How do you grip a surface where greasy side chains sit right beside charged ones? This site on the molybdopterin synthase subunit MoaD from Methanomicrobia offers phenylalanines and a leucine on its strands, arginines nearby, and a tail that ends in glycines. A binder has to cover the nonpolar parts while finding partners for any polar groups it takes out of water.

The target sequence: MMLKFRLFANFREKAGKKEIALDVNGDTVMDAVRALIEAYPGLEPLMLQEGKIKPYVNVLVNGRRAEPSDRVKDGDELAIFPPVSGG

The starting design, an 86-residue minibinder: NNNKDKKYYLESKTGLKIVIYYDKDDNLRIGLDNGVDRITLVVPAGYTLSVEEIVDQVIERVEYFAPGLSEEFLEELADVLRDVLQ

The predicted pose of the binder on its target:
Amino acid sequence: MMLKFRLFANFREKAGKKEIALDVNGDTVMDAVRALIEAYPGLEPLMLQEGKIKPYVNVLVNGRRAEPSDRVKDGDELAIFPPVSGG
Amino acid sequence: NNNKDKKYYLESKTGLKIVIYYDKDDNLRIGLDNGVDRITLVVPAGYTLSVEEIVDQVIERVEYFAPGLSEEFLEELADVLRDVLQ
Repeated sequence: MMLKFRLFANFREKAGKKEIALDVNGDTVMDAVRALIEAYPGLEPLMLQEGKIKPYVNVLVNGRRAEPSDRVKDGDELAIFPPVSGG
Repeated sequence: NNNKDKKYYLESKTGLKIVIYYDKDDNLRIGLDNGVDRITLVVPAGYTLSVEEIVDQVIERVEYFAPGLSEEFLEELADVLRDVLQ
């Protein structure tokens, strides 16, 4: 499925883009995050801890709060907010 | 620090509710409730960003979470953040 990502702050800086479109194999928020990291491996230490989305990271699907196990569908937009920090 | 015991509340004309406070670990928390969802933005203790960088990062996320806020409200939020962070 085709998903869109809106990146903020140090996620945007690490990826070099604020908006990314990817073809994702899978149908959960976590599958989408892993596909993003596969395309942009530098995001892994910023987004994940022990294979799970780090504390204080917010994921929104089409502007709505989402959990890693929530389903996504073709054309959805994921906004991913890191904690507010410098790095 | 006198600000550590206070909570700051804002409410926009569009119904966005914001609460700002330091948690027990000195992280600054910005709770956002847009009437449908609630999320919390966190400025971790020991941050290296300037006050203005923090304000800018918070404003961008708030605008994404609750579009259509007035400039007056966003300036009020920015002023509260500046007060809390100093």

The binder lays its fourth strand along the target, making backbone hydrogen bonds to target residues Asn58, Arg65 and Val84, while its first helix covers the target's Phe8 and Phe81. Each variant below is made from the best design so far, the parent, and compared with it. All structures, and all verdicts on binding, are computed rather than measured.

## Q57H

Does Q57H make the binder less effective? Yes, it is predicted to bind less well. Gln57, on the binder's helix, rests against Val84 in the target's tail, and histidine does the same. The model even adds contacts elsewhere, from binder Pro44 to target Ser85 and from binder Arg61 to target Phe8. The contacts don't explain the decline, and the starting design remains the parent.

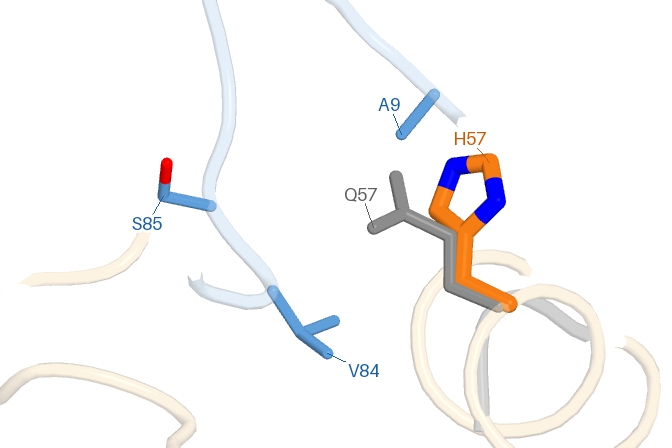
Q57H beside target Ala9, Val84 and Ser85, with the old side chain in gray, the new one in orange and the target's residues in blue. These views use one predicted model apiece and draw its polar contacts as dashes; the discussion ignores those that don't recur across predictions.

## R61M

Does R61M cost us anything in binding? No, it brings a large predicted gain. Arg61, on the binder's helix, lies against target Phe81 and Pro82 and hydrogen bonds to the proline's backbone. Methionine gives up the proline and touches both Phe8 and Phe81. Nearby, binder Gln57 picks up target Ala9.

A flexible, nonpolar side chain probably suits these aromatic rings better than a charged group, which is costly to pull out of water. This variant becomes the parent.

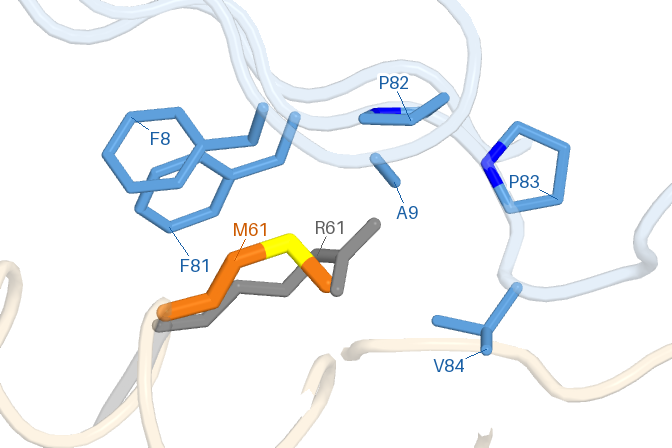
R61M among target Phe8, Ala9, Phe81 and Pro82.

## T40Q

Tighter or looser binding after T40Q? Neither, really, according to the prediction. Thr40, on the binder's fourth strand, hydrogen bonds to target Asn58 through its backbone. Glutamine offers the same backbone and keeps the bond, which likely explains the indifference. The parent keeps Thr40.

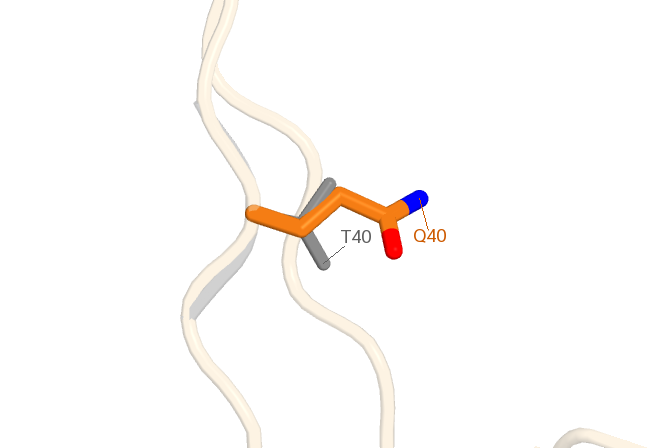
T40Q, with no target residue near enough to be drawn.

## P44E/Q57K

Would P44E/Q57K tighten or loosen the grip? Likely neither, as computed binding is about the same. In the binder loop after the strand, Glu44 keeps proline's contacts with target Pro83 and Ser85, adding a hydrogen bond to Ser85 and a backbone pairing with Val84. On the helix, Lys57 still touches target Ala9 and Val84 and forms a salt bridge with Glu13.

The new polar bonds may only repay the cost of shedding water, or the substitutions may offset each other. Neither is carried forward.

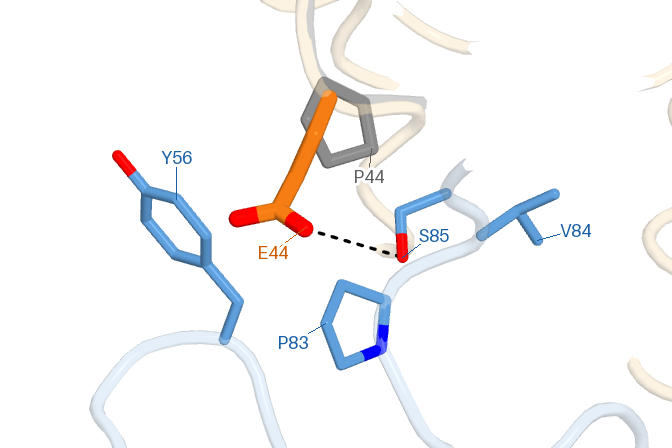
P44E beside target Tyr56, Pro83, Val84 and Ser85.

## R38Q

What would you expect from R38Q? Expect roughly unchanged binding. Like position 40, binder Arg38 sits on the strand and uses its backbone, here to hydrogen bond with target Arg65. Glutamine preserves that bond, so the binder's positive charge at this spot appears dispensable. The parent stays as it is.

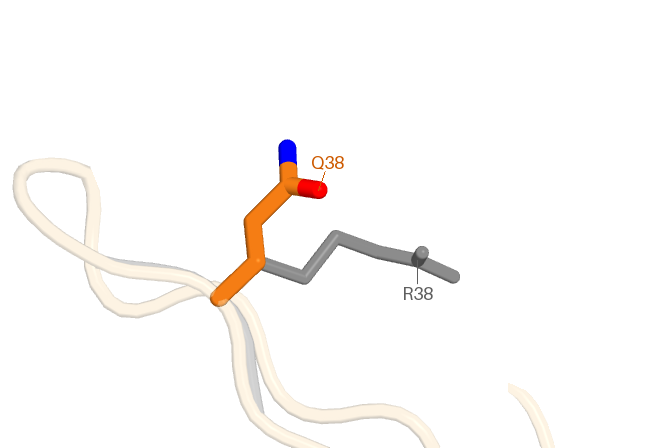
R38Q, with no target residue close enough to appear.

## D37F/T48H

Does D37F/T48H leave the binder less effective? Yes, far less in the model. Asp37, in the binder loop before the strand, forms a salt bridge with target Arg64 and a hydrogen bond to the backbone of Arg65. Phenylalanine spreads onto target Leu60 and Gly63 but makes neither polar bond.

In the loop after the strand, binder Thr48 hydrogen bonds to the backbone of target Ser85, whereas histidine only grazes Gly86. Both loops lose polar anchors, and either loss could be responsible. The pair is dropped.

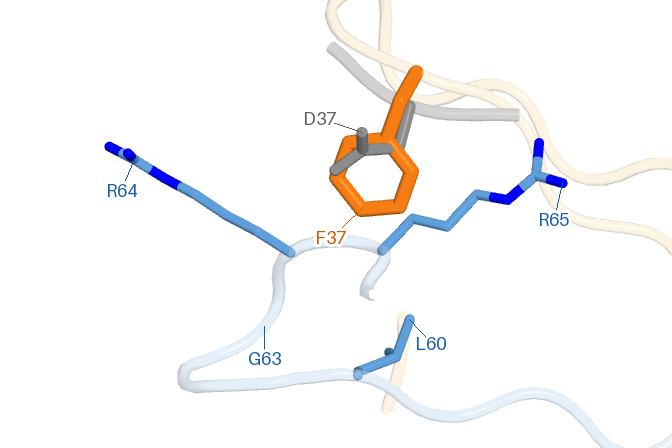
D37F near target Leu60, Gly63, Arg64 and Arg65.

## D37N/M61Q

Is there a price for D37N/M61Q? Yes, a large loss of predicted binding. Binder Asn37 hydrogen bonds to the backbone of target Gly63 and Arg65 but, being neutral, cannot keep the salt bridge to Arg64. Binder Gln61 reaches target Phe8 and Phe81 as methionine does, but brings a polar amide to them.

Both substitutions roughly preserve size, which suggests that chemistry matters at one or both positions. The parent keeps Asp37 and Met61.

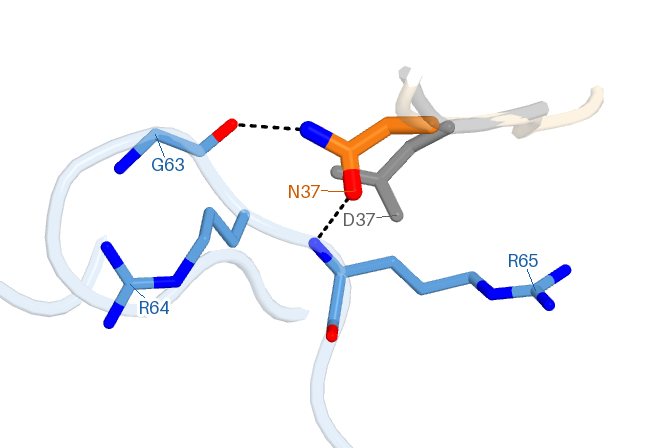
D37N alongside target Gly63, Arg64 and Arg65.

## T48E/Y64I

Tighter or looser after T48E/Y64I? Much looser, by the computation. Tyr64 on the binder's helix spans target Arg6, Phe8, Leu60, Ala79 and Phe81, and hydrogen bonds to Glu77. The shorter isoleucine retains only Phe8, Ala79 and Phe81.

Meanwhile, binder Glu48 loses threonine's bonds to target Ser85 and finds no stable partner, and binder Leu49 slips off Ser85 and Gly86. Coverage shrinks over both the target's strands and its tail, so the blame can't be divided. Neither substitution is kept.

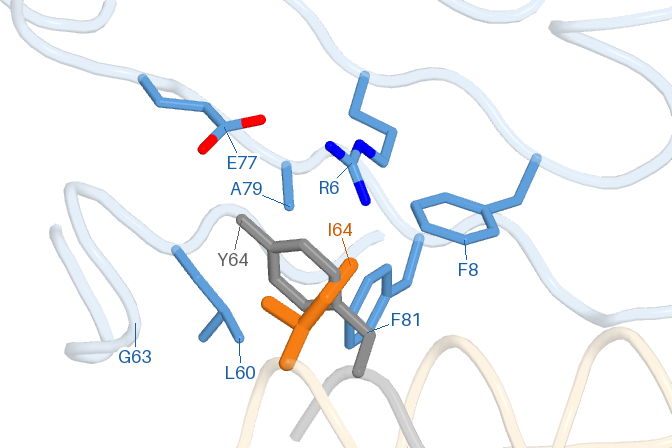
Y64I facing target Arg6, Phe8, Leu60, Glu77, Ala79 and Phe81.

## D37W/V58F

Would D37W/V58F tighten or loosen the hold on the target? Loosen it greatly, the prediction says. In the parent, Asp37 pairs with target Arg64, while Val58 on the helix just brushes target Val84. The variant cannot be placed reliably on the target, so there are no new contacts to read. Lost charge and crowding by the large rings are both plausible causes. The parent stands.

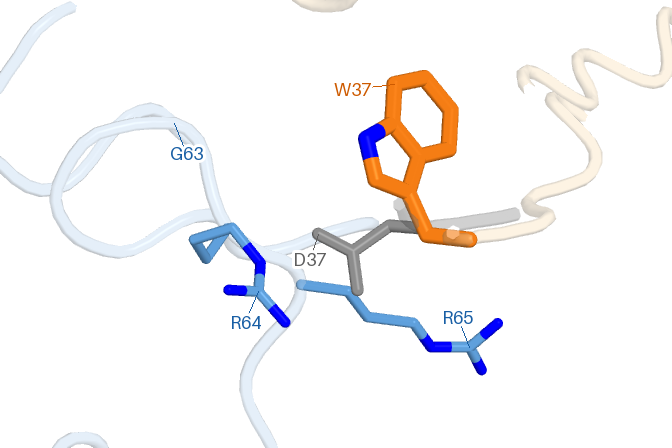
D37W, with the variant laid onto the parent's pose, near target Gly63, Arg64 and Arg65.

## I39L/L41W

What should we expect if I39L/L41W is applied? Expect much weaker binding. In the parent, both of these strand residues touch target Phe81, and Ile39 also meets target Asn58 and Arg65. Leu39 keeps only Asn58, while Trp41 instead touches target Val84 and hydrogen bonds to the backbone of Pro82. The strand thus lets go of Phe81, a likely reason for the decline, and the pair is discarded.

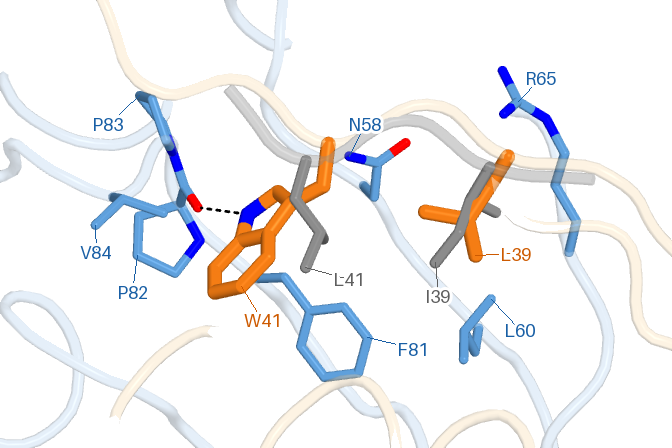
I39L/L41W among target Asn58, Arg65, Phe81, Pro82 and Val84.

## R38D/M61V

Does R38D/M61V render the binder less effective? Yes, modelled binding falls sharply. Binder Asp38 keeps the backbone bond to target Arg65 and adds a salt bridge to it. Binder Val61 still touches target Phe81 but no longer reaches Phe8.

Since position 38 tolerates glutamine, suspicion falls on valine, which is nonpolar but short and ill suited to helices. Aspartate could also be unsettling the strand, however. Neither is carried forward.

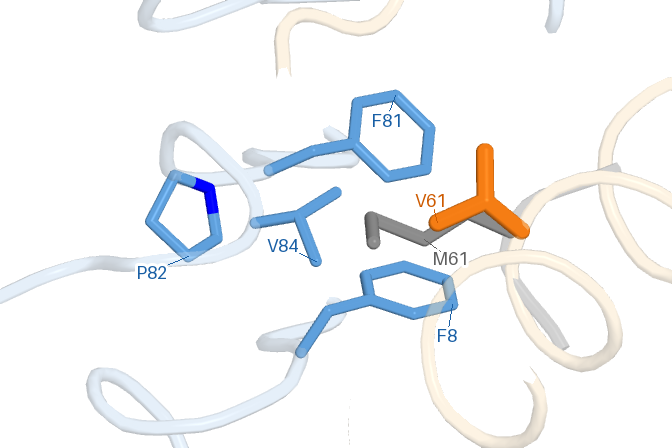
M61V beside target Phe8, Phe81, Pro82 and Val84.

## E60A

Does E60A cost us anything? Yes, some predicted binding is lost. Glu60 on the binder's helix leans against target Phe8 and forms a salt bridge with Arg12. Alanine hardly reaches the ring and has no charge. Glutamate seems to suit this border, offering carbon atoms to the aromatic patch and a carboxylate to the arginine beside it, and it stays.

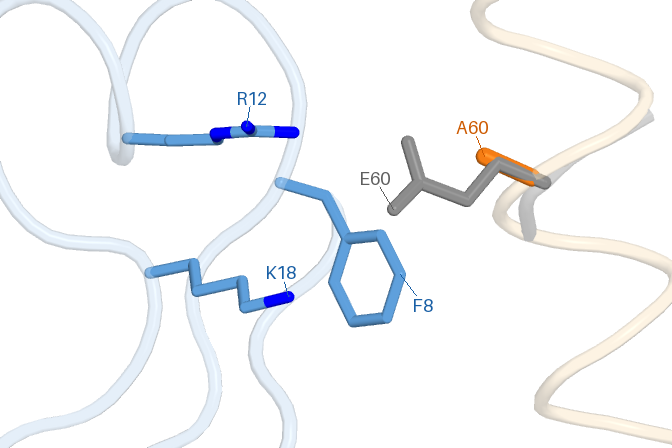
E60A near target Phe8, Arg12 and Lys18.

## L41Y/Q57V

Is binding tighter or looser with L41Y/Q57V? Looser, in the model. Binder Tyr41 touches target Phe81 as leucine does, and binder Val57 keeps glutamine's contacts with target Ala9 and Val84. With the same partners before and after, the contacts offer no explanation. A bulkier strand residue or a branched helix residue may simply fit less well. The parent is unchanged.

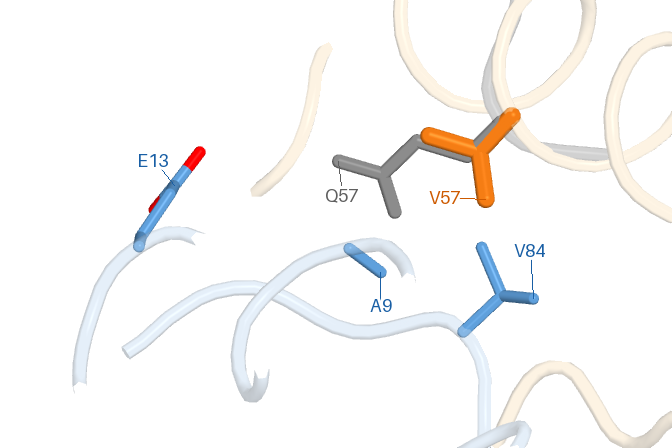
Q57V beside target Ala9, Glu13 and Val84.

## D37E/L49I

Would D37E/L49I firm up or loosen the grip? It is predicted to loosen it. Binder Glu37 keeps the negative charge and the hydrogen bond to target Arg65, yet loses the salt bridge to Arg64, perhaps because its extra carbon misplaces the carboxylate. In the other binder loop, Leu49 lies along target Val84, Ser85 and Gly86, while isoleucine meets only Ser85. Both conservative substitutions shed contacts, and neither is kept.

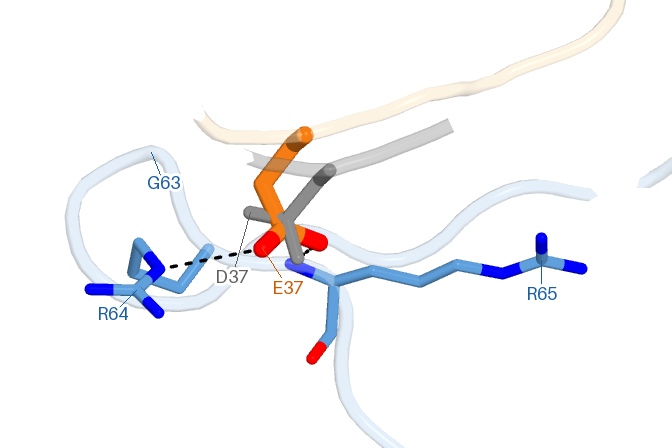
D37E next to target Gly63, Arg64 and Arg65.

## L41F

What would you expect from L41F alone? Expect weaker binding. Phe41 on the binder's strand still touches target Phe81, but its neighbour Ile39 loses contact with that ring. The larger side chain probably disturbs an arrangement in which Leu41 and Ile39 share it, so an aromatic on the target need not call for one on the binder. Leu41 stays.

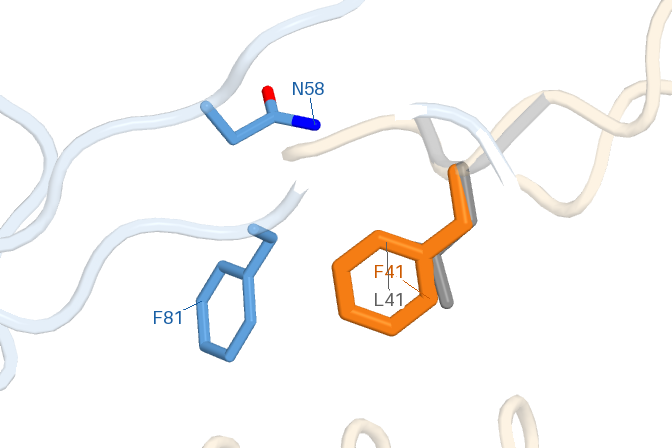
L41F with target Asn58 and Phe81.

## P44L/F65Y

Does P44L/F65Y make the binder less effective? No, it is predicted to be more effective. In the binder loop, Leu44 keeps target Pro83 and Ser85, reaches Tyr56, and pairs its backbone with Val84. Unlike proline, leucine has a backbone NH to donate. On the helix, Phe65 only skims target Leu60, whereas Tyr65 settles against it, and binder Ile39 now reaches Leu60 too.

Glu44 makes the same backbone pairing in P44E/Q57K without a net gain, so the added nonpolar contact may matter, though neither substitution is tested alone. This variant becomes the parent.

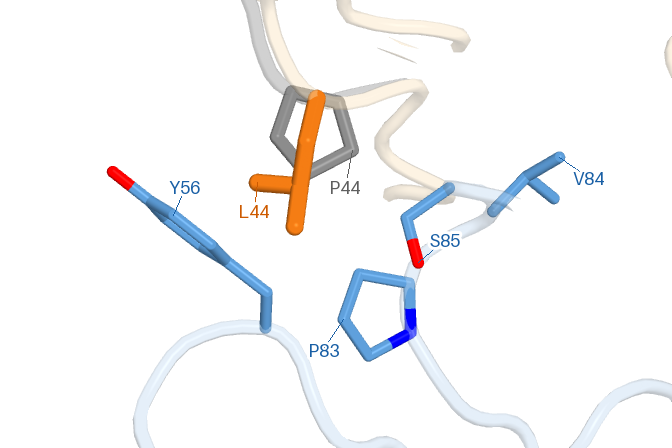
P44L beside target Tyr56, Pro83, Val84 and Ser85.

## L41W/Y47L

Does L41W/Y47L cost any binding? Yes, a great deal in the prediction. Binder Trp41 again trades target Phe81 for Val84 and the backbone of Pro82, and binder Ile39, unchanged this time, also loses Phe81. In the binder loop, Leu47 keeps tyrosine's contact with target Ser85 and adds Val84, but its neighbours Thr48 and Leu49 lose their hold on Ser85.

The repeated retreat from Phe81 hints that tryptophan fits poorly, although the loop changes may contribute. The parent is retained.

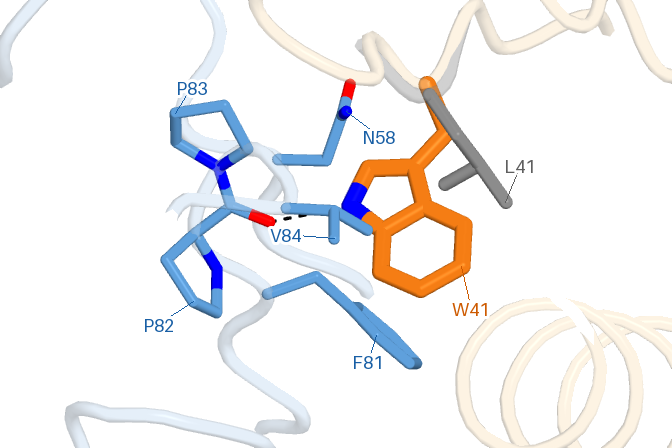
L41W among target Asn58, Phe81, Pro82, Pro83 and Val84.

## What this target wants

The best design is P44L/R61M/F65Y, predicted to bind far better than the start and with a confidently modelled interface.

Its sequence: NNNKDKKYYLESKTGLKIVIYYDKDDNLRIGLDNGVDRITLVVLAGYTLSVEEIVDQVIEMVEYYAPGLSEEFLEELADVLRDVLQ

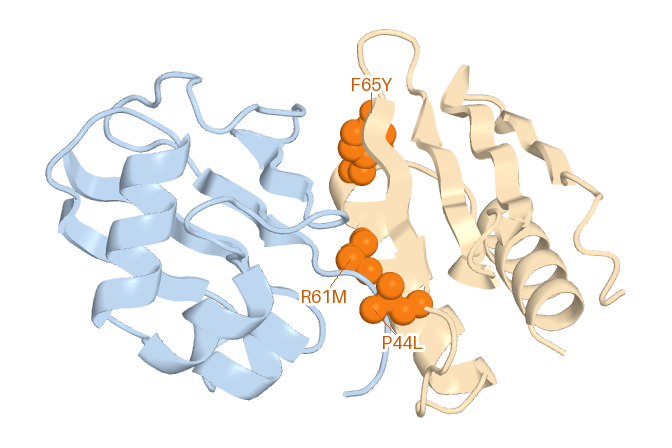
The final complex, with the target in pale blue, the binder in pale orange and the side chains that differ from the start as orange spheres.

The predictions favor well-fitted nonpolar cover over the target's Phe8, Leu60 and Phe81. The clearest case is binder position 61, where long, flexible methionine does far better than arginine. Tyr64 and Tyr65 extend that cover from the helix, and the aliphatic Ile39 and Leu41 supply it from the strand.

Around this patch, they favor acids that reach the target's arginines: binder Glu60 for Arg12 and, judging only from paired substitutions, binder Asp37 for Arg64. Along the target's tail, the favored design uses leucines at 44 and 49, glutamine at 57, and backbone bonds from Val42, Leu44 and Thr48. Binder positions 38 and 40 appear more forgiving, as each accepts glutamine.

The predictions argue against aromatics at binder position 41, histidine at 57 and alanine at 60. With less certainty, they also disfavor a short or polar residue at 61 and the replacement of Asp37, Thr48 or Tyr64. Above all, they discourage giving up cover on the target's phenylalanines, even when a new hydrogen bond or salt bridge comes in exchange.